# Side-chain substitutions in a minibinder against a frog surfactant protein

The binder covered a surface of pulmonary surfactant-associated protein A-like isoform X2, from Anura, where hydrophobic side chains on strands lay between flanking helices and the end of the target chain. It was a 64-residue minibinder that met this surface with two helices. All structures and changes in binding described here were computed, and none was measured.

Target sequence: MLVTNKSDLPIATNHSLGFIFLHSSALTFSKSAAAAGNKIYISQGVTANYNDAINTCARAGGQLPIPLNEDENNAVKKTVNQYNFFAYLGVNDLQDEGTFRYLSGEKIKFSIWYDNQPDNSKLNEDCVEMYGDGKWNDQNCDEKRLIICEFIL

Starting binder sequence: EPIKLSREEAQELLIIFIFARMEFQSTLDEDYEETGNEEIYEEASERFTEIAKKFLKFLKENIQ

The predicted pose of the binder on its target:
């Protein structure tokens, strides 16, 4: 290996960098997880449109968050606040405008909408996002939002 | 003999696995953008999806 200035590290330092990288990544990842009951919410801080967010979570063996009660909603909110960015939920009215459903197709039973939401005055706002206060809003599915994935453990 | 984990240990293992899985997917996405090799992309993505599902099942079944 050609040695240059401070941009080239010795072999021993390279081992240390690998260790440091793993430590930093694990610490960041651990801080980005929250739990409620048997559900775990994990994010890397990446944003995507709705379909890409769905696929990302599905490939990991999970799904977008489906909060069924306040405790679950608060756990997702913790992750939203960790990244300070709105996040998609596994809820939309793509099948029937105005009828919000989980990704399973079942009508939602729990919700905590932001003031006067959802309203039916805007077409193409079929995807549900969570604000930093944990309240829900309908949003255009093409917008890039934080990916949070839900796993049942 | 079955391996038994505390819930906290299973949670930590799952977090580590998901982080690594997402980094691997990012690498596959970059390779696809560079090469256009859909067959490698789809095969690797499917294999790791299957592994993720098996690992989650393994963790669930081995919590104390």
């Amino acid at each position: 290996m050609l040695v240059t200035n401070k941009s080239d590290l010795p072999i021993a330092t390279n081992h240390s960098l690998g260790f440091i990288f793993l430590h930093s990544s694990a610490l960041t990842f651990s801080k980005s997880a929250a739990a409620a009951g048997n559900k775990i919410y994990i994010s890397q801080g990446v944003t995507a449109n709705y379909n890409d967010a769905i696929n990302t979570c599905a490939r990991a063996g999970g799904q977008l968050p489906i909060p069924l009660n306040e405790d679950e909603n608060n756990a997702v909110k913790k992750t939203v606040n960790q990244y300070n960015f709105f996040a998609y939920l596994g809820v939309n009215d793509l099948q029937d405008e105005g009828t919000f459903r989980y990704l399973s197709g079942e009508k939602i039973k729990f919700s905590i909408w932001y003031d006067n939401q959802p309203d039916n005055s805007k077409l193409n706002e079929d995807c549900v996002e969570m604000y930093g206060d944990g309240k829900w809003n309908d949003q255009n599915c093409d917008e890039k939002r934080l990916i949070i994935c839900e796993f049942i453990l | 003999e079955p391996i038994k984990l505390s819930r906290e240990e299973a949670q930590e293992l799952l977090i580590i696995f998901i982080f690594a899985r997402m980094e691997f997917q990012s690498t596959l996405d970059e390779d696809y953008e560079e090469t256009g090799n859909e067959e490698i992309y789809e095969e690797a993505s499917e294999r790791f999806t299957e592994i993720a599902k098996k690992f989650l099942k393994f963790l669930k079944e081995n919590i104390q």

Each variant was made from the current lead, the best design up to that point, and compared with it. Substitutions always refer to the binder.

## Helix 1 and the target's strands

The L14I variant showed reduced predicted binding to the target. Binder L14, on helix 1, had rested against target F151 and L153, whereas isoleucine reached only L153. The binder shifted, and its R7 lost a hydrogen bond to the backbone of target L153. Isoleucine has the same size as leucine but branches closer to the backbone, which suggests that shape mattered here as well as hydrophobicity.

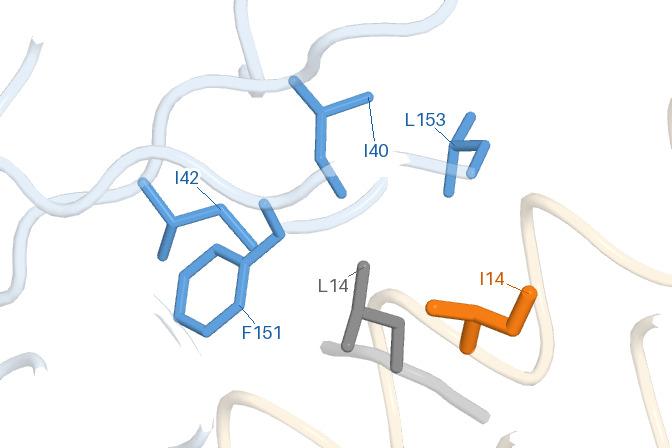
L14I beside target I40, I42, F151 and L153, with the old side chain in gray, the new one in orange and target residues in blue. Throughout, dashed lines are the polar contacts of just the one model drawn; the text counts only contacts that most of the models share.

The variant combining R7E, F19I and E23L was predicted to bind less tightly than the current lead. On helix 1, position 7 gave up its hydrogen bond to the backbone of target L153, and position 23 its bond to target Q44. Binder I19 still touched target F29 and Q44, as phenylalanine had. The missing polar contacts were a plausible cause, although the three substitutions could not be judged separately.

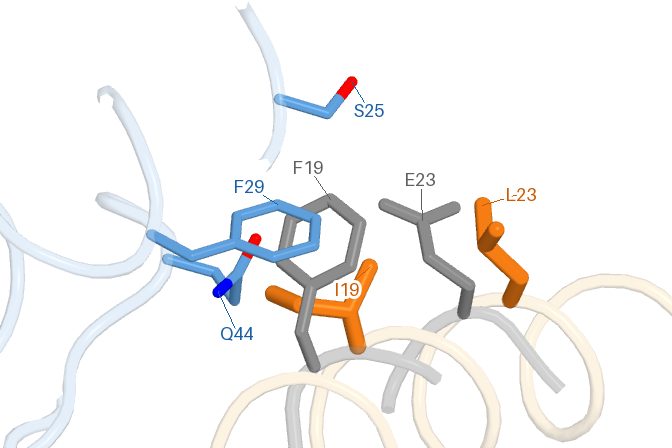
F19I and E23L with target S25, F29 and Q44.

## Around the target's C-terminus

Between the current lead and the K60R variant, the better predicted binder was the variant. On helix 2, arginine did what lysine had done, hydrogen bonding to the backbone of target I152 and lying against L153. Elsewhere, binder R21 gained a hydrogen bond to the backbone of target R59. Arginine's broad, flat hydrogen-bonding group may have suited the chain end better, though the local contacts did not show why. K60R was carried forward.

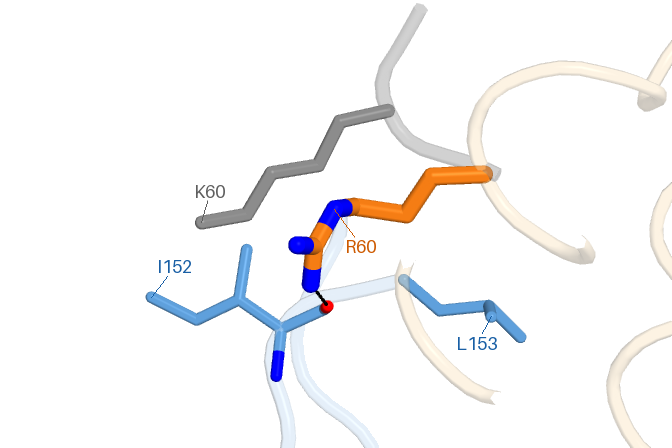
K60R beside target I152 and L153.

Predicted affinity for the R60Y variant was severely compromised. Binder R60 had engaged target I152 and L153, but with tyrosine the binder could not be placed reliably, leaving no new contacts to interpret. Since both lysine and arginine had made the backbone hydrogen bond, this site probably preferred a long, flexible, positive side chain to a rigid ring.

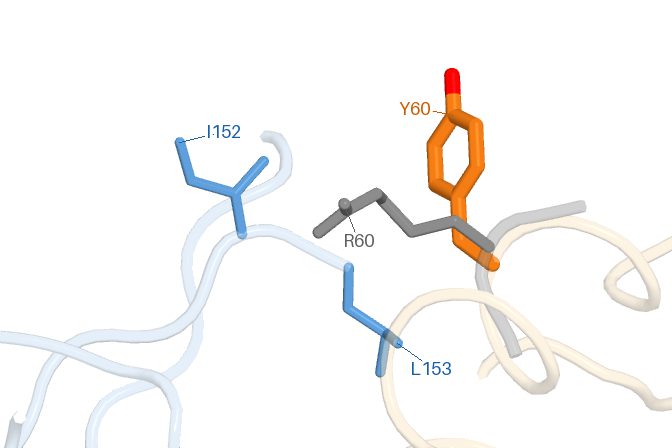
R60Y with target I152 and L153.

With E12Y, the binder was modelled as a looser partner for the target. Binder E12, on helix 1, had only grazed target F29, and tyrosine found no lasting contact despite its larger hydrophobic surface. Binder R21 also came close to target R59. Repulsion between those positive charges may have contributed, but the contacts at position 12 explained little.

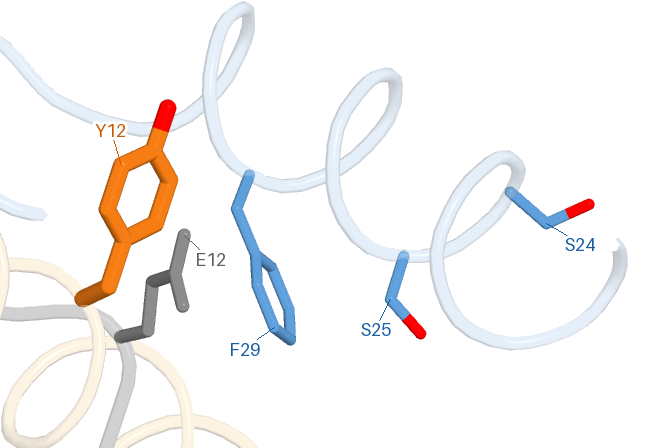
E12Y near target S24, S25 and F29.

After R7L, the binder showed a loss in computed affinity relative to the current lead. Binder R7 had hydrogen bonded to the backbone of target L153, while leucine simply leaned against that residue. A leucine side chain cannot donate a hydrogen bond, and its nonpolar contact apparently did not make up the difference.

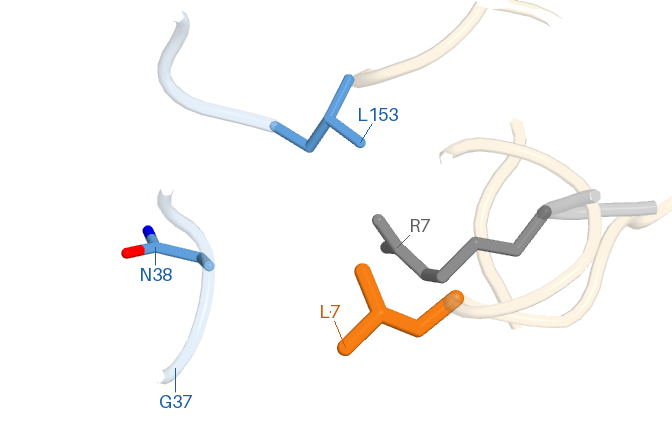
R7L alongside target G37, N38 and L153.

The Q11L variant showed weaker predicted binding. Binder Q11, on helix 1, had sat against target I40 and L153; leucine kept I40 but exchanged L153 for S30. Binder I15 also lost touch with target A33 and I40, and binder T49 lost its hydrogen bond to the backbone of target R59. The more hydrophobic residue seemed to unsettle contacts well beyond its own position.

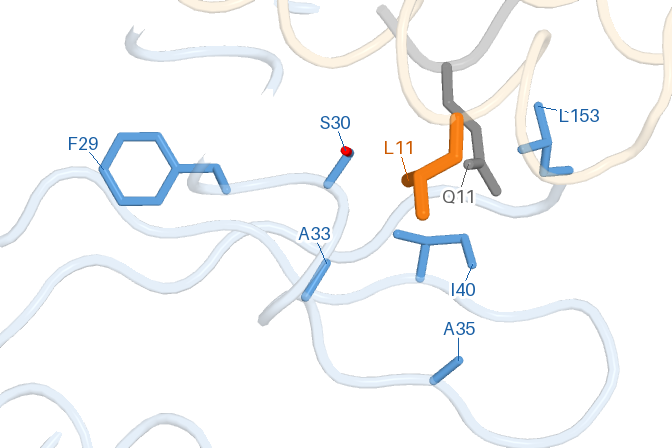
Q11L among target S30, A33, I40 and L153.

## The helix carrying target R59

The complex between the target and the Q25D variant was predicted to be less tight than that of the current lead. Binder Q25, on helix 1, had lain against target R59, and aspartate kept that contact while adding a salt bridge. The contacts therefore did not explain the loss. Aspartate's low helix propensity, or the cost of stripping water from its charge, may have outweighed the new pairing.

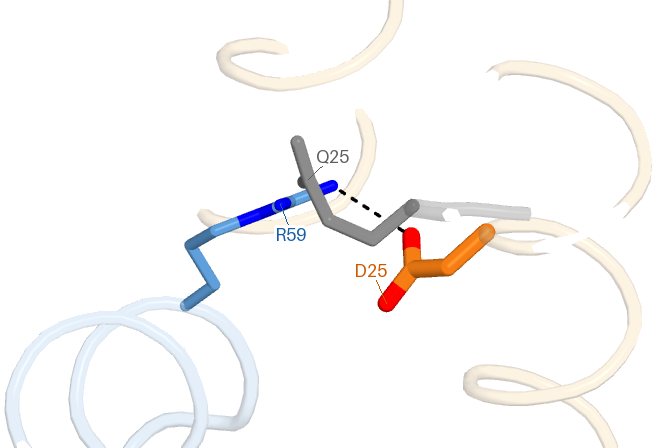
Q25D next to target R59.

Of the current lead and the Q25M variant, the lead was expected to bind better. Methionine touched target R59 as glutamine had, and binder D29 gained a salt bridge to that arginine. However, binder T49 on helix 2 lost both its packing against R59 and its hydrogen bond to the R59 backbone, possibly a poor exchange. Neither a charged nor a nonpolar replacement had helped, and Q25 stayed.

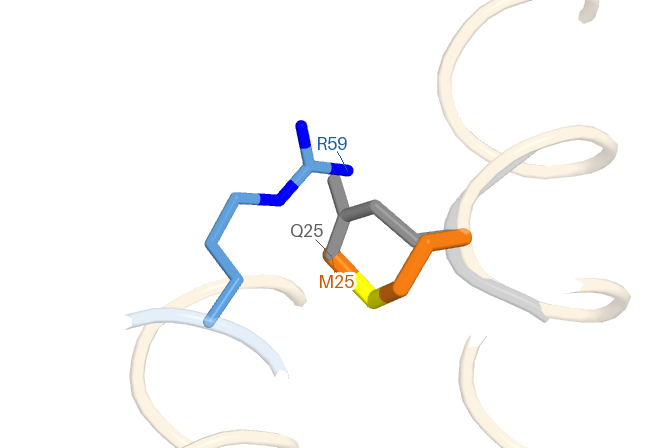
Q25M next to target R59, with the old binder laid onto the new pose.

For R21H, predicted affinity improved. Binder R21, on helix 1, had hydrogen bonded to the backbone of target R59. Histidine preserved that bond and also settled against target R59 and A60, although binder I18 lost contact with A60. A compact, mostly neutral ring probably fitted beside the target's arginine better than another positive charge did. R21H joined K60R in the current lead.

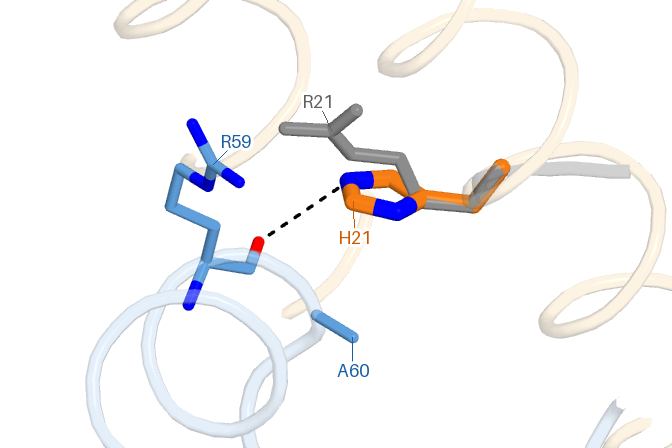
R21H with target R59 and A60, the old binder superimposed on the new pose.

## The hydrophobic center

Introducing L14Y made the binder a looser predicted partner. In the current lead, binder L14 nestled among target I42, F151 and L153. Tyrosine instead met I40 and L153, and the binder moved. Binder M22 gained contact with target I42 and binder E23 a hydrogen bond to target Q44, but binder R7 lost its bond to target L153 and binder Q11 its packing there. The ring was likely too bulky for the space leucine had filled.

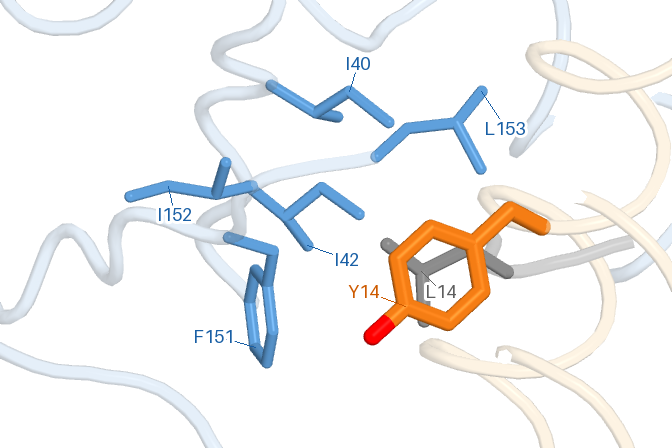
L14Y among target I40, I42, F151 and L153.

After L14M, F19Y and L56R together, the binder lost predicted affinity. Binder M14 touched target I40 and L153, giving up I42 and F151. Binder F19 had contacted target F29, I42, S43 and Q44, with a backbone hydrogen bond to Q44; tyrosine met T28, F29 and I42 and hydrogen bonded to S32. On helix 2, position 56 traded packing against target L153 for a hydrogen bond to the backbone of target G61. The binder shifted, and its R7 again lost the bond to target L153. The new hydrogen bonds apparently did not offset the rearrangement, though no single substitution could be blamed.

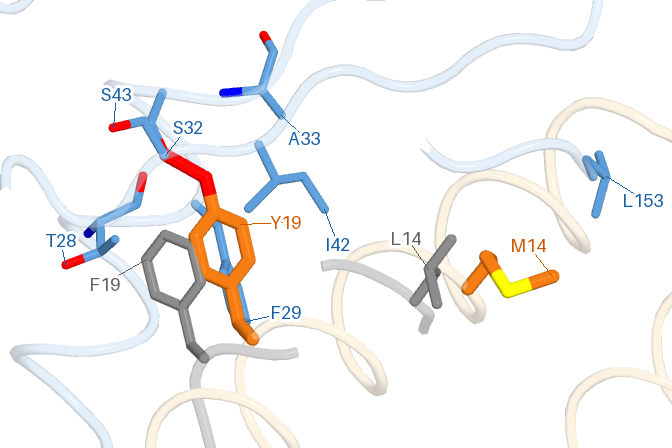
F19Y and L14M with target T28, F29, S32, I42 and L153.

## The binder's loop and helix 2

The N37D variant showed essentially unchanged predicted binding. Neither asparagine nor aspartate at this loop position made a persistent contact with the target, so the added charge presumably had little to act on. The substitution was not kept.

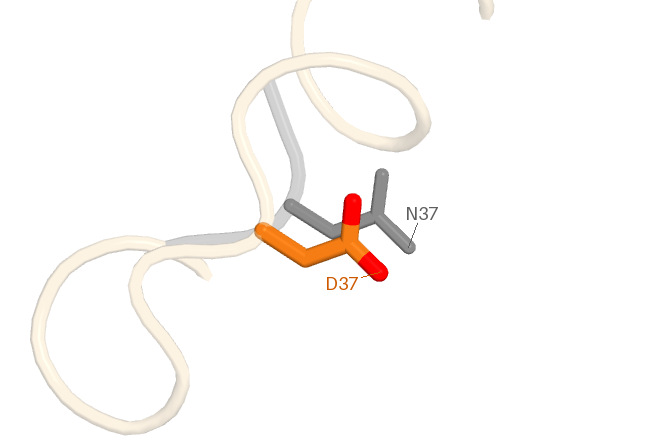
N37D, with no target residue near enough to be drawn.

The A44Q variant was modelled to bind about as tightly as the current lead. This helix 2 position held no stable target contact before or after. Both alanine and glutamine sit comfortably in helices, which may explain the tolerance. The lead kept its alanine at this step.

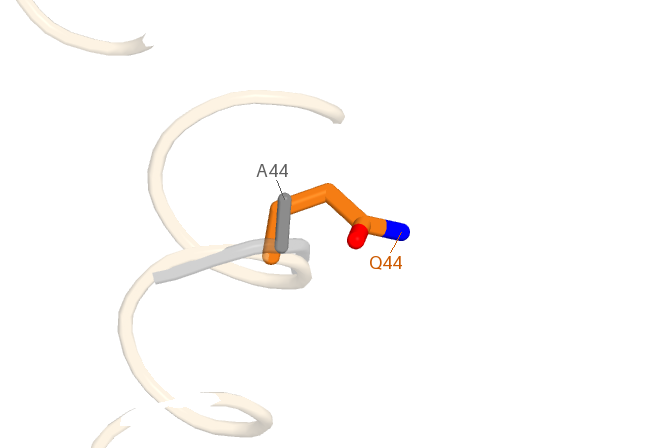
A44Q, with no target residue within drawing range.

## Packing against target F151 and L153

Between the current lead and the L14W variant, the lead was by far the better predicted binder. Tryptophan retained target L153 but lost leucine's contacts with I42 and F151. As the binder shifted, its R7 lost the hydrogen bond to target L153, its Q11 the packing on that residue, and its F19 the contact with target S43. Every replacement tried at position 14 had lost target F151 and moved the binder, suggesting that leucine's fit helped set the whole pose.

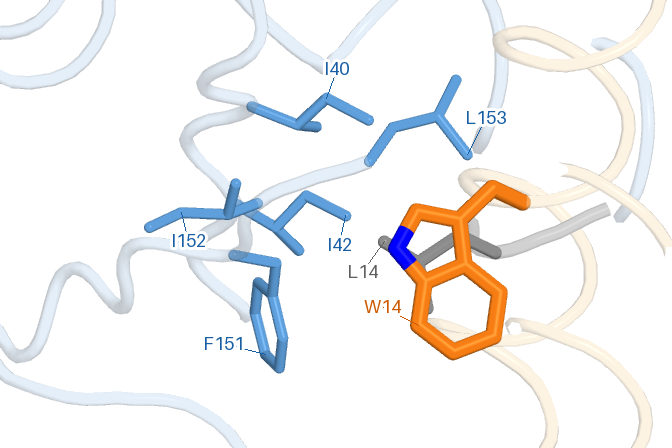
L14W among target I40, I42, F151 and L153.

With I18L, L56V and L59F combined, predicted affinity fell sharply. Binder I18 had pressed against target I42 and F151, while binder L56 and L59 on helix 2 both touched target L153. No dependable bound arrangement emerged for the variant, so contacts could not identify the cause. All three positions remained hydrophobic, which pointed to altered shape and volume, either at the interface or between the binder's helices.

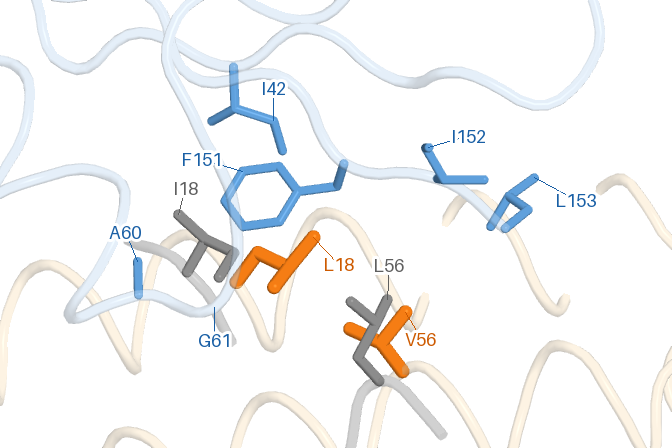
I18L and L56V with target I42, A60, F151 and L153.

## The rim near target Q44

Introducing E23D, A44Q and E46D made the binder a tighter predicted partner. Binder E23, on helix 1, had only brushed target Q44 in the current lead, whereas the shorter aspartate formed a hydrogen bond with it. Binder positions 44 and 46, on helix 2, had no lasting target contact in either design. A44Q alone had made little difference, so the new bond was a plausible explanation, but neither E23D nor E46D was tested alone. All three substitutions were kept.

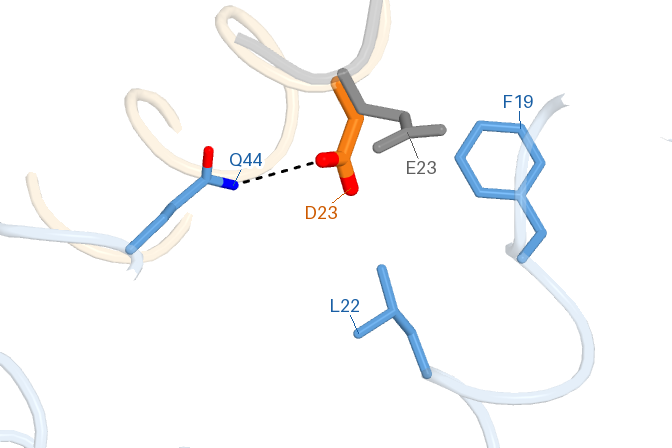
E23D with target F19, L22 and Q44.

## The whole interface

The best design overall carried R21H, E23D, A44Q, E46D and K60R. It was predicted to bind far better than the starting design, and its interface was modelled with confidence.

Final binder sequence: EPIKLSREEAQELLIIFIFAHMDFQSTLDEDYEETGNEEIYEEQSDRFTEIAKKFLKFLRENIQ

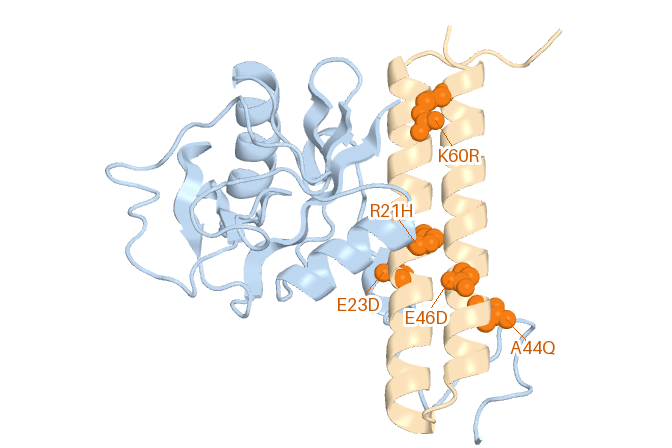
The final complex, with the target in pale blue, the binder in pale orange and side chains that differ from the start as orange spheres.

The predictions favored a closely fitted hydrophobic center on helix 1. Binder L14 and I18 covered target I42 and F151, binder I15 met target F29, A33, I40 and I42, and binder F19 lay across target S32 and I42 to Q44. Leucine was preferred at position 14 over both isoleucine and larger aromatic residues.

At the target's C-terminus, the predictions favored long hydrogen-bond donors, with binder R7 and R60 reaching the backbones of target L153 and I152, respectively. Binder Q11, L14, L59 and I63 packed around target L153.

Beside target R59, the preferred binder residues were histidine at 21 and glutamine at 25. Binder T49 and Y41 also hydrogen bonded to that residue, and binder D29 formed a salt bridge with it. Near target Q44, the favored combination included a short hydrogen-bond acceptor, binder D23.

The predictions argued against aromatic rings at binder positions 12, 14 and 60, leucine in place of R7 or Q11, and reshaping I18, L56 and L59 together. They also gave no reason to prize a new salt bridge or hydrogen bond for its own sake: the favored designs added contacts while preserving the hydrophobic center and the hydrogen bonds to the target's backbone.